The target is an archaeal Mut7-C RNAse domain-containing protein.

Target sequence: MADRPKFSVDEMLGSLARWLRIMGYDTIYHRDQSDTEIVNTAWEEGRFLLTRDKELAFRAGDGGLFIEDDDVMGQLKQVSKLLGLTLDESLTRCTMCNGELETLSPKEAEELVPEGALKNNDEFFRCMRCGKVYWKGTHWVDIRARLESVD

Starting binder sequence: DELAELDLENFGENSEAARRLIRRLMRRLEQEMREVEESARRGVSTESEQILARHRIRQEIYELLKKNVKDPESRQKLMEYVMEYFRRRRRRQ

Predicted complex (target, then binder):
């Protein structure tokens, strides 16, 4: 059984962090932290450190990856080429805060979800940390298509 | 001997025992690293599998350091030396 890698991402790579979370990867987005703090968190929690700072990537050692492309899809392609990333269709990660998602009951969904989304979708999720609600709307087809082009 | 490059002076009250433990851990981890490298050389593993295997070895090192070295500053210094060790091994390939 293959473990999914975990990530640390510096403040210059916010879009990459969001996309990794969309794919279901546990991804910390570091803000207002020193390079030492970032590297130590990555080591302590067993995370790959993704950064556009060559010295930070070098300092992180074997788990540090210097991200070259300015475009987020190119960044994802670089990471996927090295680590074999896959899309987790089960919606497990909050794109905003990295919290874990839980499935909403139909009763809970009626209270939290806009009527239009309720009408067109049958599965809903809520972040256990920040409370943001998610579902696979029409944009999910576009997300899947974009991720397939990364391969 | 690559262990001789480590500054072990500040690993608490029993620095000689800590030094011996770390030498044993490093020998074990060198064996694991050789196995990863041999699999790669024989073409049995992909680049992604090699990266993930090295990452797992790094995680194991950190957990062993945390269990055996209680001082966080000493743990950080040792982890830095271990990362430099892996870096040097990759260059030799």
């Amino acid at each position: 059984m293959a473990d999914r890698p975990k990530f640390s991402v510096d403040e210059m790579l916010g879009s990459l962090a969001r996309w990794l979370r969309i794919m279901g990867y546990d991804t910390i987005y570091h803000r207002d932290q020193s390079d030492t703090e970032i590297v130590n968190t990555a080591w302590e929690e067993g995370r790959f450190l993704l950064t556009r700072d060559k010295e930070l990537a070098f300092r992180a050692g074997d788990g540090g990856l210097f991200i070259e492309d300015d475009d987020v899809m190119g960044q994802l392609k670089q990471v996927s080429k090295l680590l074999g990333l896959t899309l987790d269709e089960s919606l497990t990660r909050c794109t905003m805060c990295n919290g874990e998602l839980e499935t909403l009951s139909p009763k809970e969904a009626e209270e939290l979800v806009p009527e239009g989304a309720l009408k067109n979708n049958d599965e809903f999720f809520r972040c256990m940390r920040c409370g943001k609600v998610y579902w696979k709307g029409t944009h999910w087809v576009d997300i899947r298509a974009r991720l397939e082009s990364v391969d | 001997d690559e262990l001789a490059e480590l500054d072990l002076e500040n690993f608490g009250e029993n620095s000689e025992a800590a030094r011996r433990l770390i030498r044993r851990l490093m020998r074990r981890l060198e064996q694991e690293m050789r196995e990863v490298e041999e699999s790669a050389r024989r073409g049995v593993s992909t680049e992604s599998e090699q990266i993930l295997a090295r990452h797992r070895i790094r995680q194991e090192i950190y957990e062993l350091l945390k269990k055996n070295v209680k001082d966080p500053e000493s743990r950080q210094k040792l982890m830095e030396y271990v990362m430099e060790y892996f870096r040097r091994r990759r260059r030799r390939q």

All structures and effects of mutations described here are computational predictions, not measurements.

## Design 1

What does S48W, in the binder's second helix, do?

Prediction: It greatly impairs binding. Binder Ser48 hydrogen-bonds to the target's Leu82 backbone and rests against Leu83. With tryptophan, the binder has no reliable placement, perhaps because the broad, rigid ring fits poorly here.

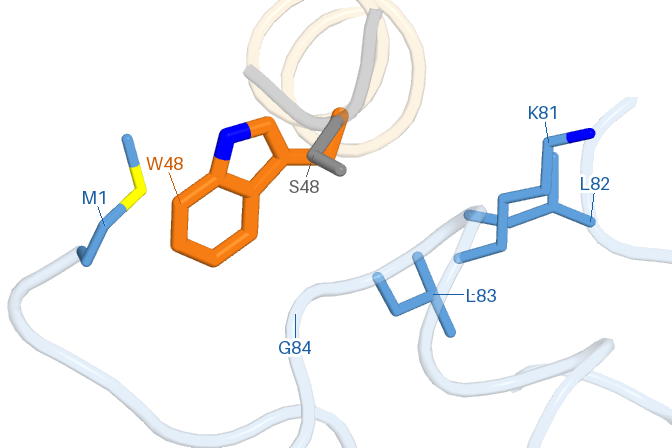
S48W beside target Lys81 to Gly84, with the old side chain gray, the new one orange and the target blue. Each close-up shows one of several predicted models, with close polar atoms joined by dashes; the description keeps to bonds found in a majority of the models.

## Design 2

How do H55F, Y62R and R90Q fare together?

Prediction: They impair binding. Binder Phe55 cannot make histidine's hydrogen bond to the target's Gly46 backbone, and neutral Gln90 gives up a salt bridge to target Asp62. Binder Arg62 adds hydrogen bonds to the backbone of target Trp43 and Glu44, apparently without compensating. No single mutation can be blamed.

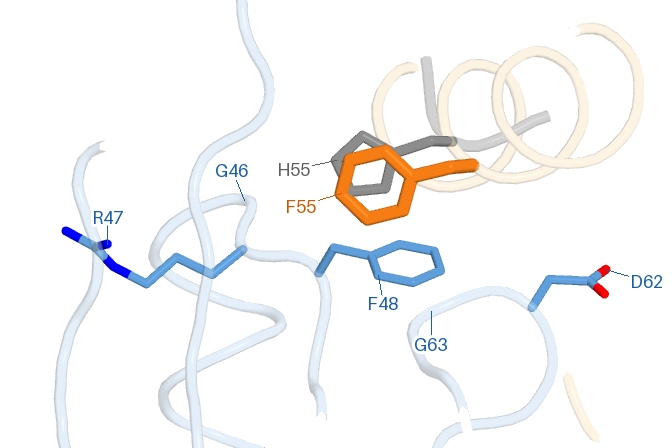
H55F near target Gly46, Arg47 and Phe48.

## Design 3

What if S48W is paired with R87K?

Prediction: Binding is greatly impaired, again with no reliable placement. In the starting design, still the reference, binder Arg87 hydrogen-bonds to the target's Phe58 backbone. Since S48W alone is so disruptive, the lysine's effect is unknown.

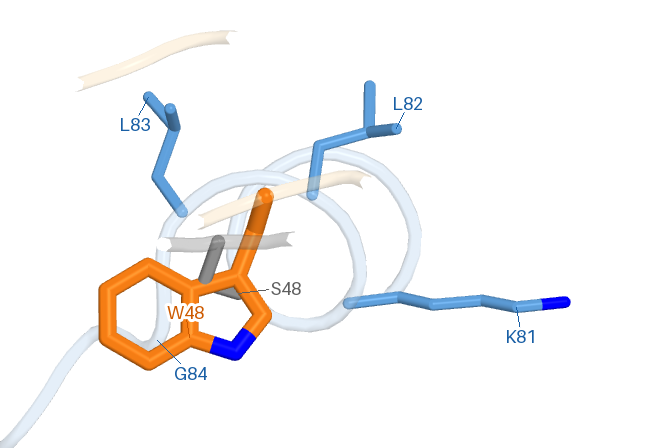
S48W beside target Lys81 to Gly84.

## Design 4

What comes of Q59F in the second helix?

Prediction: Binding is about the same. Binder Gln59 lies against target Gly46, and phenylalanine also reaches Glu45. These neighbours probably offer a ring little greasy surface.

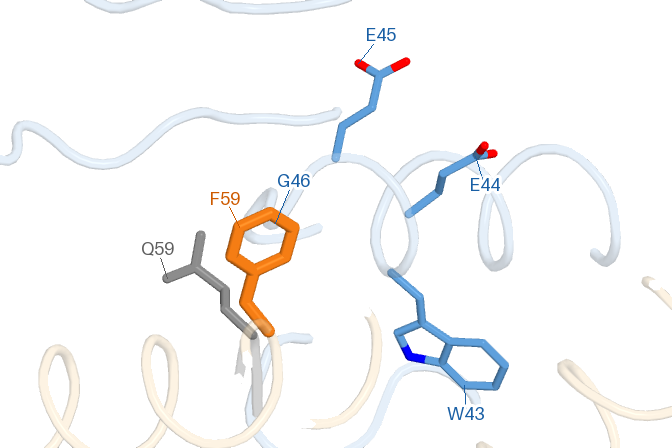
Q59F near target Trp43 to Gly46.

## Design 5

How does M79S, in the third helix, affect binding?

Prediction: It impairs binding. Binder residue 79 still touches target Trp43, but a small polar serine probably covers the ring less well than methionine. Binder Glu80 also loses contact with Trp43, and Gln76 with target Asn40.

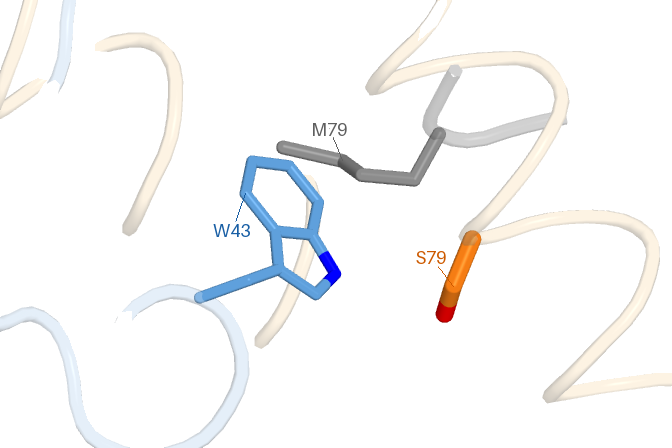
M79S beside target Trp43.

## Design 6

What happens with R54A, R58Y and R90K, all near target Asp62?

Prediction: The combination impairs binding. Binder Ala54 cannot keep arginine's salt bridge to Asp62, though Lys90 retains its own and Tyr58 gains a hydrogen bond there. Binder His55 loses its bond to target Gly46. Reduced positive charge near the aspartate may contribute.

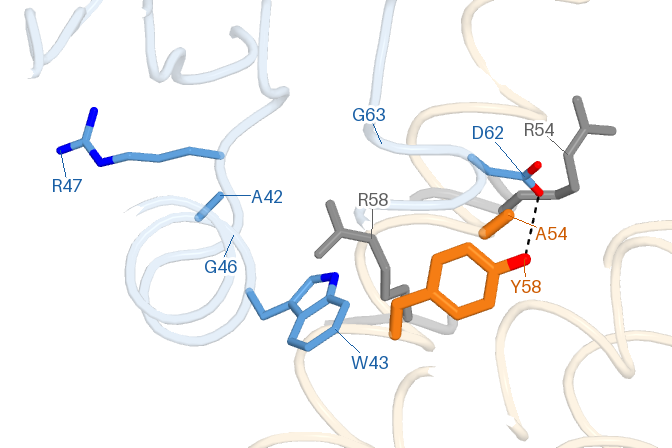
R58Y and R54A near target Asp62 and Gly63.

## Design 7

What does H55Q change?

Prediction: Binding is essentially unchanged. Binder Gln55 loses histidine's contact with target Phe48 but keeps the hydrogen bond to the Gly46 backbone, suggesting that either donor can serve.

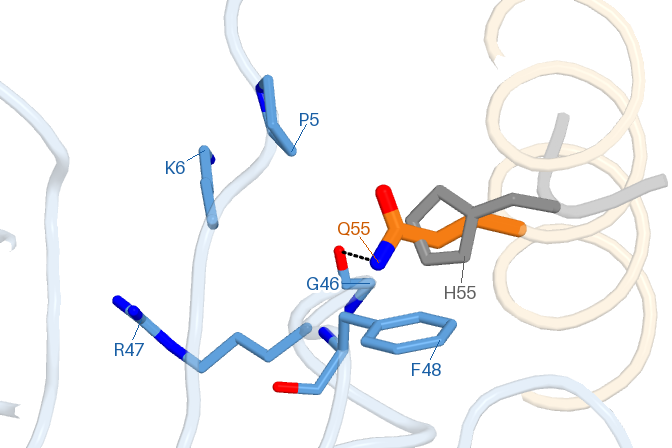
H55Q near target Gly46, Arg47 and Phe48.

## Design 8

What follows from Q76F in the third helix?

Prediction: It improves binding, and this design becomes the reference. Binder Gln76 hydrogen-bonds to target Asn40, whereas phenylalanine lies across Thr36, Val39, Asn40 and Trp43. Covering this partly hydrophobic helix face probably outweighs the lost bond.

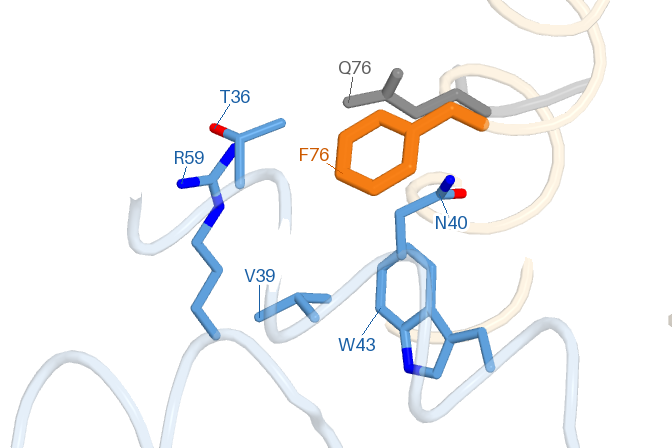
Q76F beside target Thr36, Val39, Asn40 and Trp43.

## Design 9

How do S48N and R54Q compare with the new reference?

Prediction: Together they impair binding. Binder Asn48 hydrogen-bonds to the backbone of target Lys81 as well as Leu82, but Gln54 loses arginine's hold on Asp62, and binder Ile51 leaves target Leu83. The mutations' separate effects are unresolved.

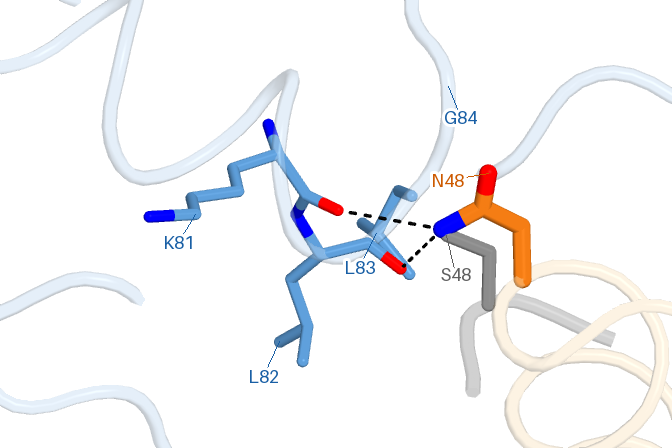
S48N beside target Lys81 to Gly84.

## Design 10

What does L52Y do in the second helix?

Prediction: Binding barely shifts. Binder Tyr52 keeps leucine's contacts with target Pro5 and Phe48 and adds packing and a backbone hydrogen bond at Leu83. Losses elsewhere, including binder Arg54's salt bridge to target Asp62, may offset this.

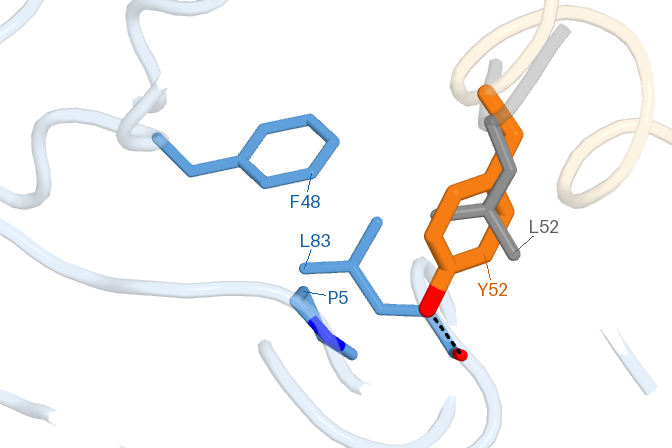
L52Y near target Pro5, Phe48 and Leu83.

## Design 11

What is the effect of E80N in the third helix?

Prediction: Binding is impaired. Both binder side chains touch target Trp43, but only glutamate forms a salt bridge with target Arg59. Losing that charge pair is the likely cost.

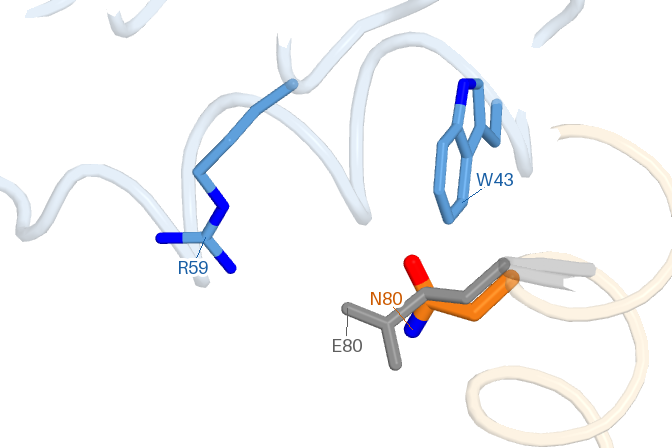
E80N near target Trp43 and Arg59.

## Design 12

What about L52Y together with Y62M and R92A?

Prediction: They improve binding, and all are carried into the new reference. Binder Tyr52 again bonds to the target's Leu83 backbone, Met62 takes over tyrosine's packing on target Trp43 and Glu44, and residue 92 makes no lasting contact. Binder Lys66 and Arg75 now engage Glu44, possibly helped by the slimmer methionine. L52Y alone is neutral, so the gain seems to need at least one companion.

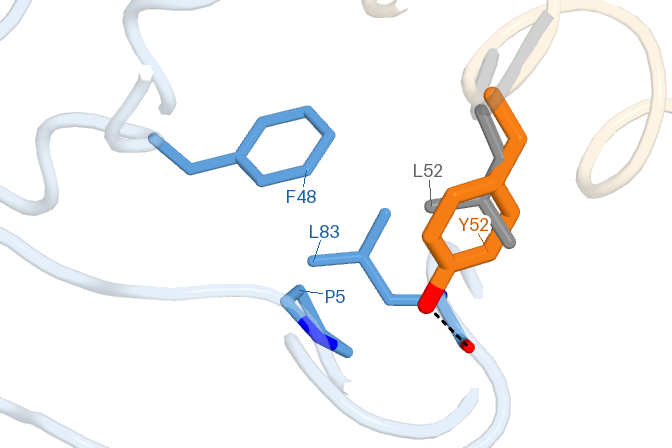
L52Y near target Pro5, Phe48 and Leu83.

## Design 13

How do R75L, F76Y and M83Y fare in the third helix?

Prediction: They severely impair binding. Binder Leu75 drops the salt bridge to target Glu44. Tyr76 hydrogen-bonds to Glu44 but gives up phenylalanine's packing on Thr36, Val39 and Trp43. Binder Tyr83 keeps Trp43 and reaches Ala60, while Glu80 parts from target Arg59. Lost packing and charge pairing may both matter.

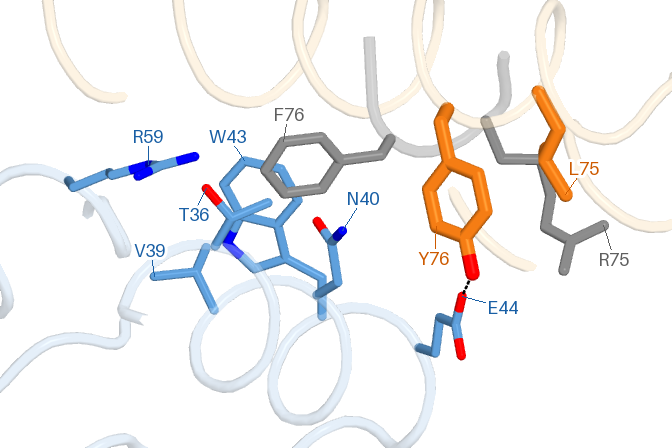
F76Y and R75L near target Thr36, Val39, Asn40, Trp43 and Glu44.

## Design 14

What does I51V do in the second helix?

Prediction: It has little effect on binding and is not kept. Like isoleucine, binder Val51 nestles against target Phe48 and Leu82, so the extra carbon seems dispensable.

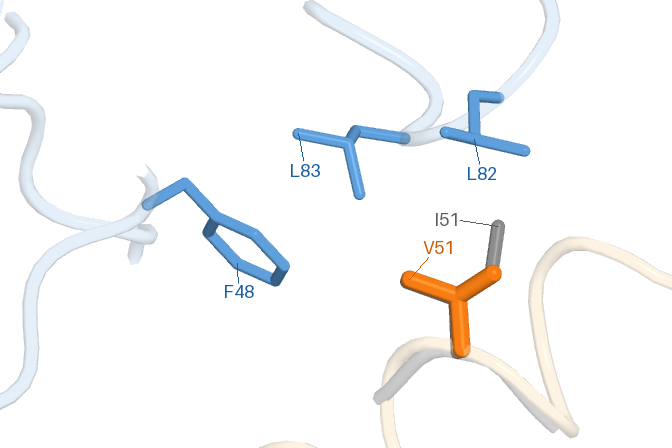
I51V near target Phe48, Leu82 and Leu83.

## Design 15

What comes of E30G with S48R?

Prediction: The pair improves binding and gives the new reference. Where serine bonds only to target Leu82, binder Arg48 hydrogen-bonds to the backbone of Ser80, Lys81 and Leu82 and lies against Leu83 and Gly84. Unlike tryptophan, arginine is flexible and rich in donors, which may suit the exposed carbonyls at this helix end. Binder residue 30, in the first helix, has no lasting target contact, so S48R is the likelier cause, though it is not tested alone.

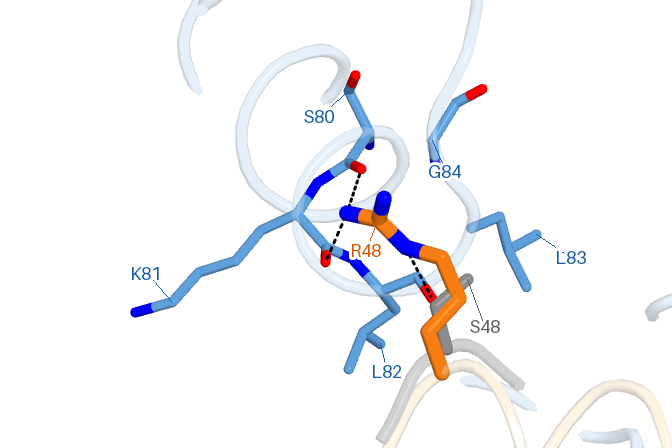
S48R beside target Ser80 to Gly84.

## Design 16

How do E9A and E60Q affect binding?

Prediction: Binding stays about level, and neither is kept. Neither binder position, in a loop and the second helix respectively, makes steady contact with the target before or after mutation.

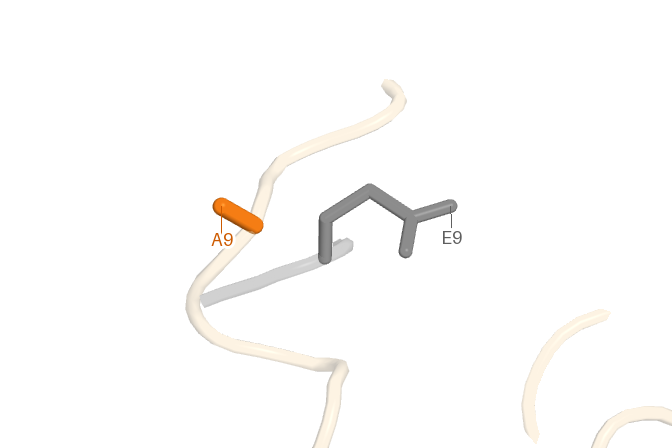
E9A, with no target residue close enough to draw.

## What the target wants

Design 15 is the best overall, carrying E30G, S48R, L52Y, Y62M, Q76F and R92A. It has a confidently modelled interface and is predicted to bind far better than the starting design.

Final binder sequence: DELAELDLENFGENSEAARRLIRRLMRRLGQEMREVEESARRGVSTEREQIYARHRIRQEIMELLKKNVKDPESRFKLMEYVMEYFRRRRRAQ

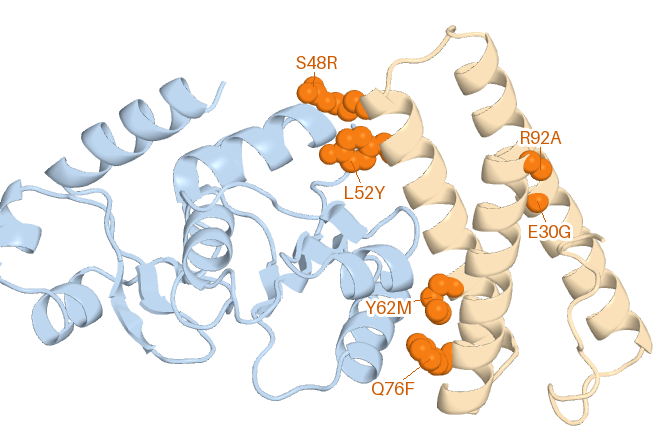
The final complex, with the target pale blue, the binder pale orange and the mutated side chains as orange spheres.

The predictions favor hydrophobic cover around target Trp43, supplied by binder Phe76, Met79, Met62 and Met83. Phe76 has the clearest support. A second patch, around target Phe48 and Leu82, accepts isoleucine or valine at binder position 51, with leucine or tyrosine at 52.

They also favor donors facing the target's backbone: binder Arg48 at Ser80 to Leu82, histidine or glutamine at position 55 for Gly46, and Arg87 at Phe58. Complementary charges complete the interface, with binder Glu80 at target Arg59, binder Arg75 and Lys66 at target Glu44, and binder Arg54, Arg58 and Arg90 around target Asp62.

The predictions argue against tryptophan at binder position 48, serine at 79 and asparagine at 80. Replacing binder Arg54, Arg75 or Arg90, or putting tyrosine at 76, also looks risky, though these changes are seen only in combinations.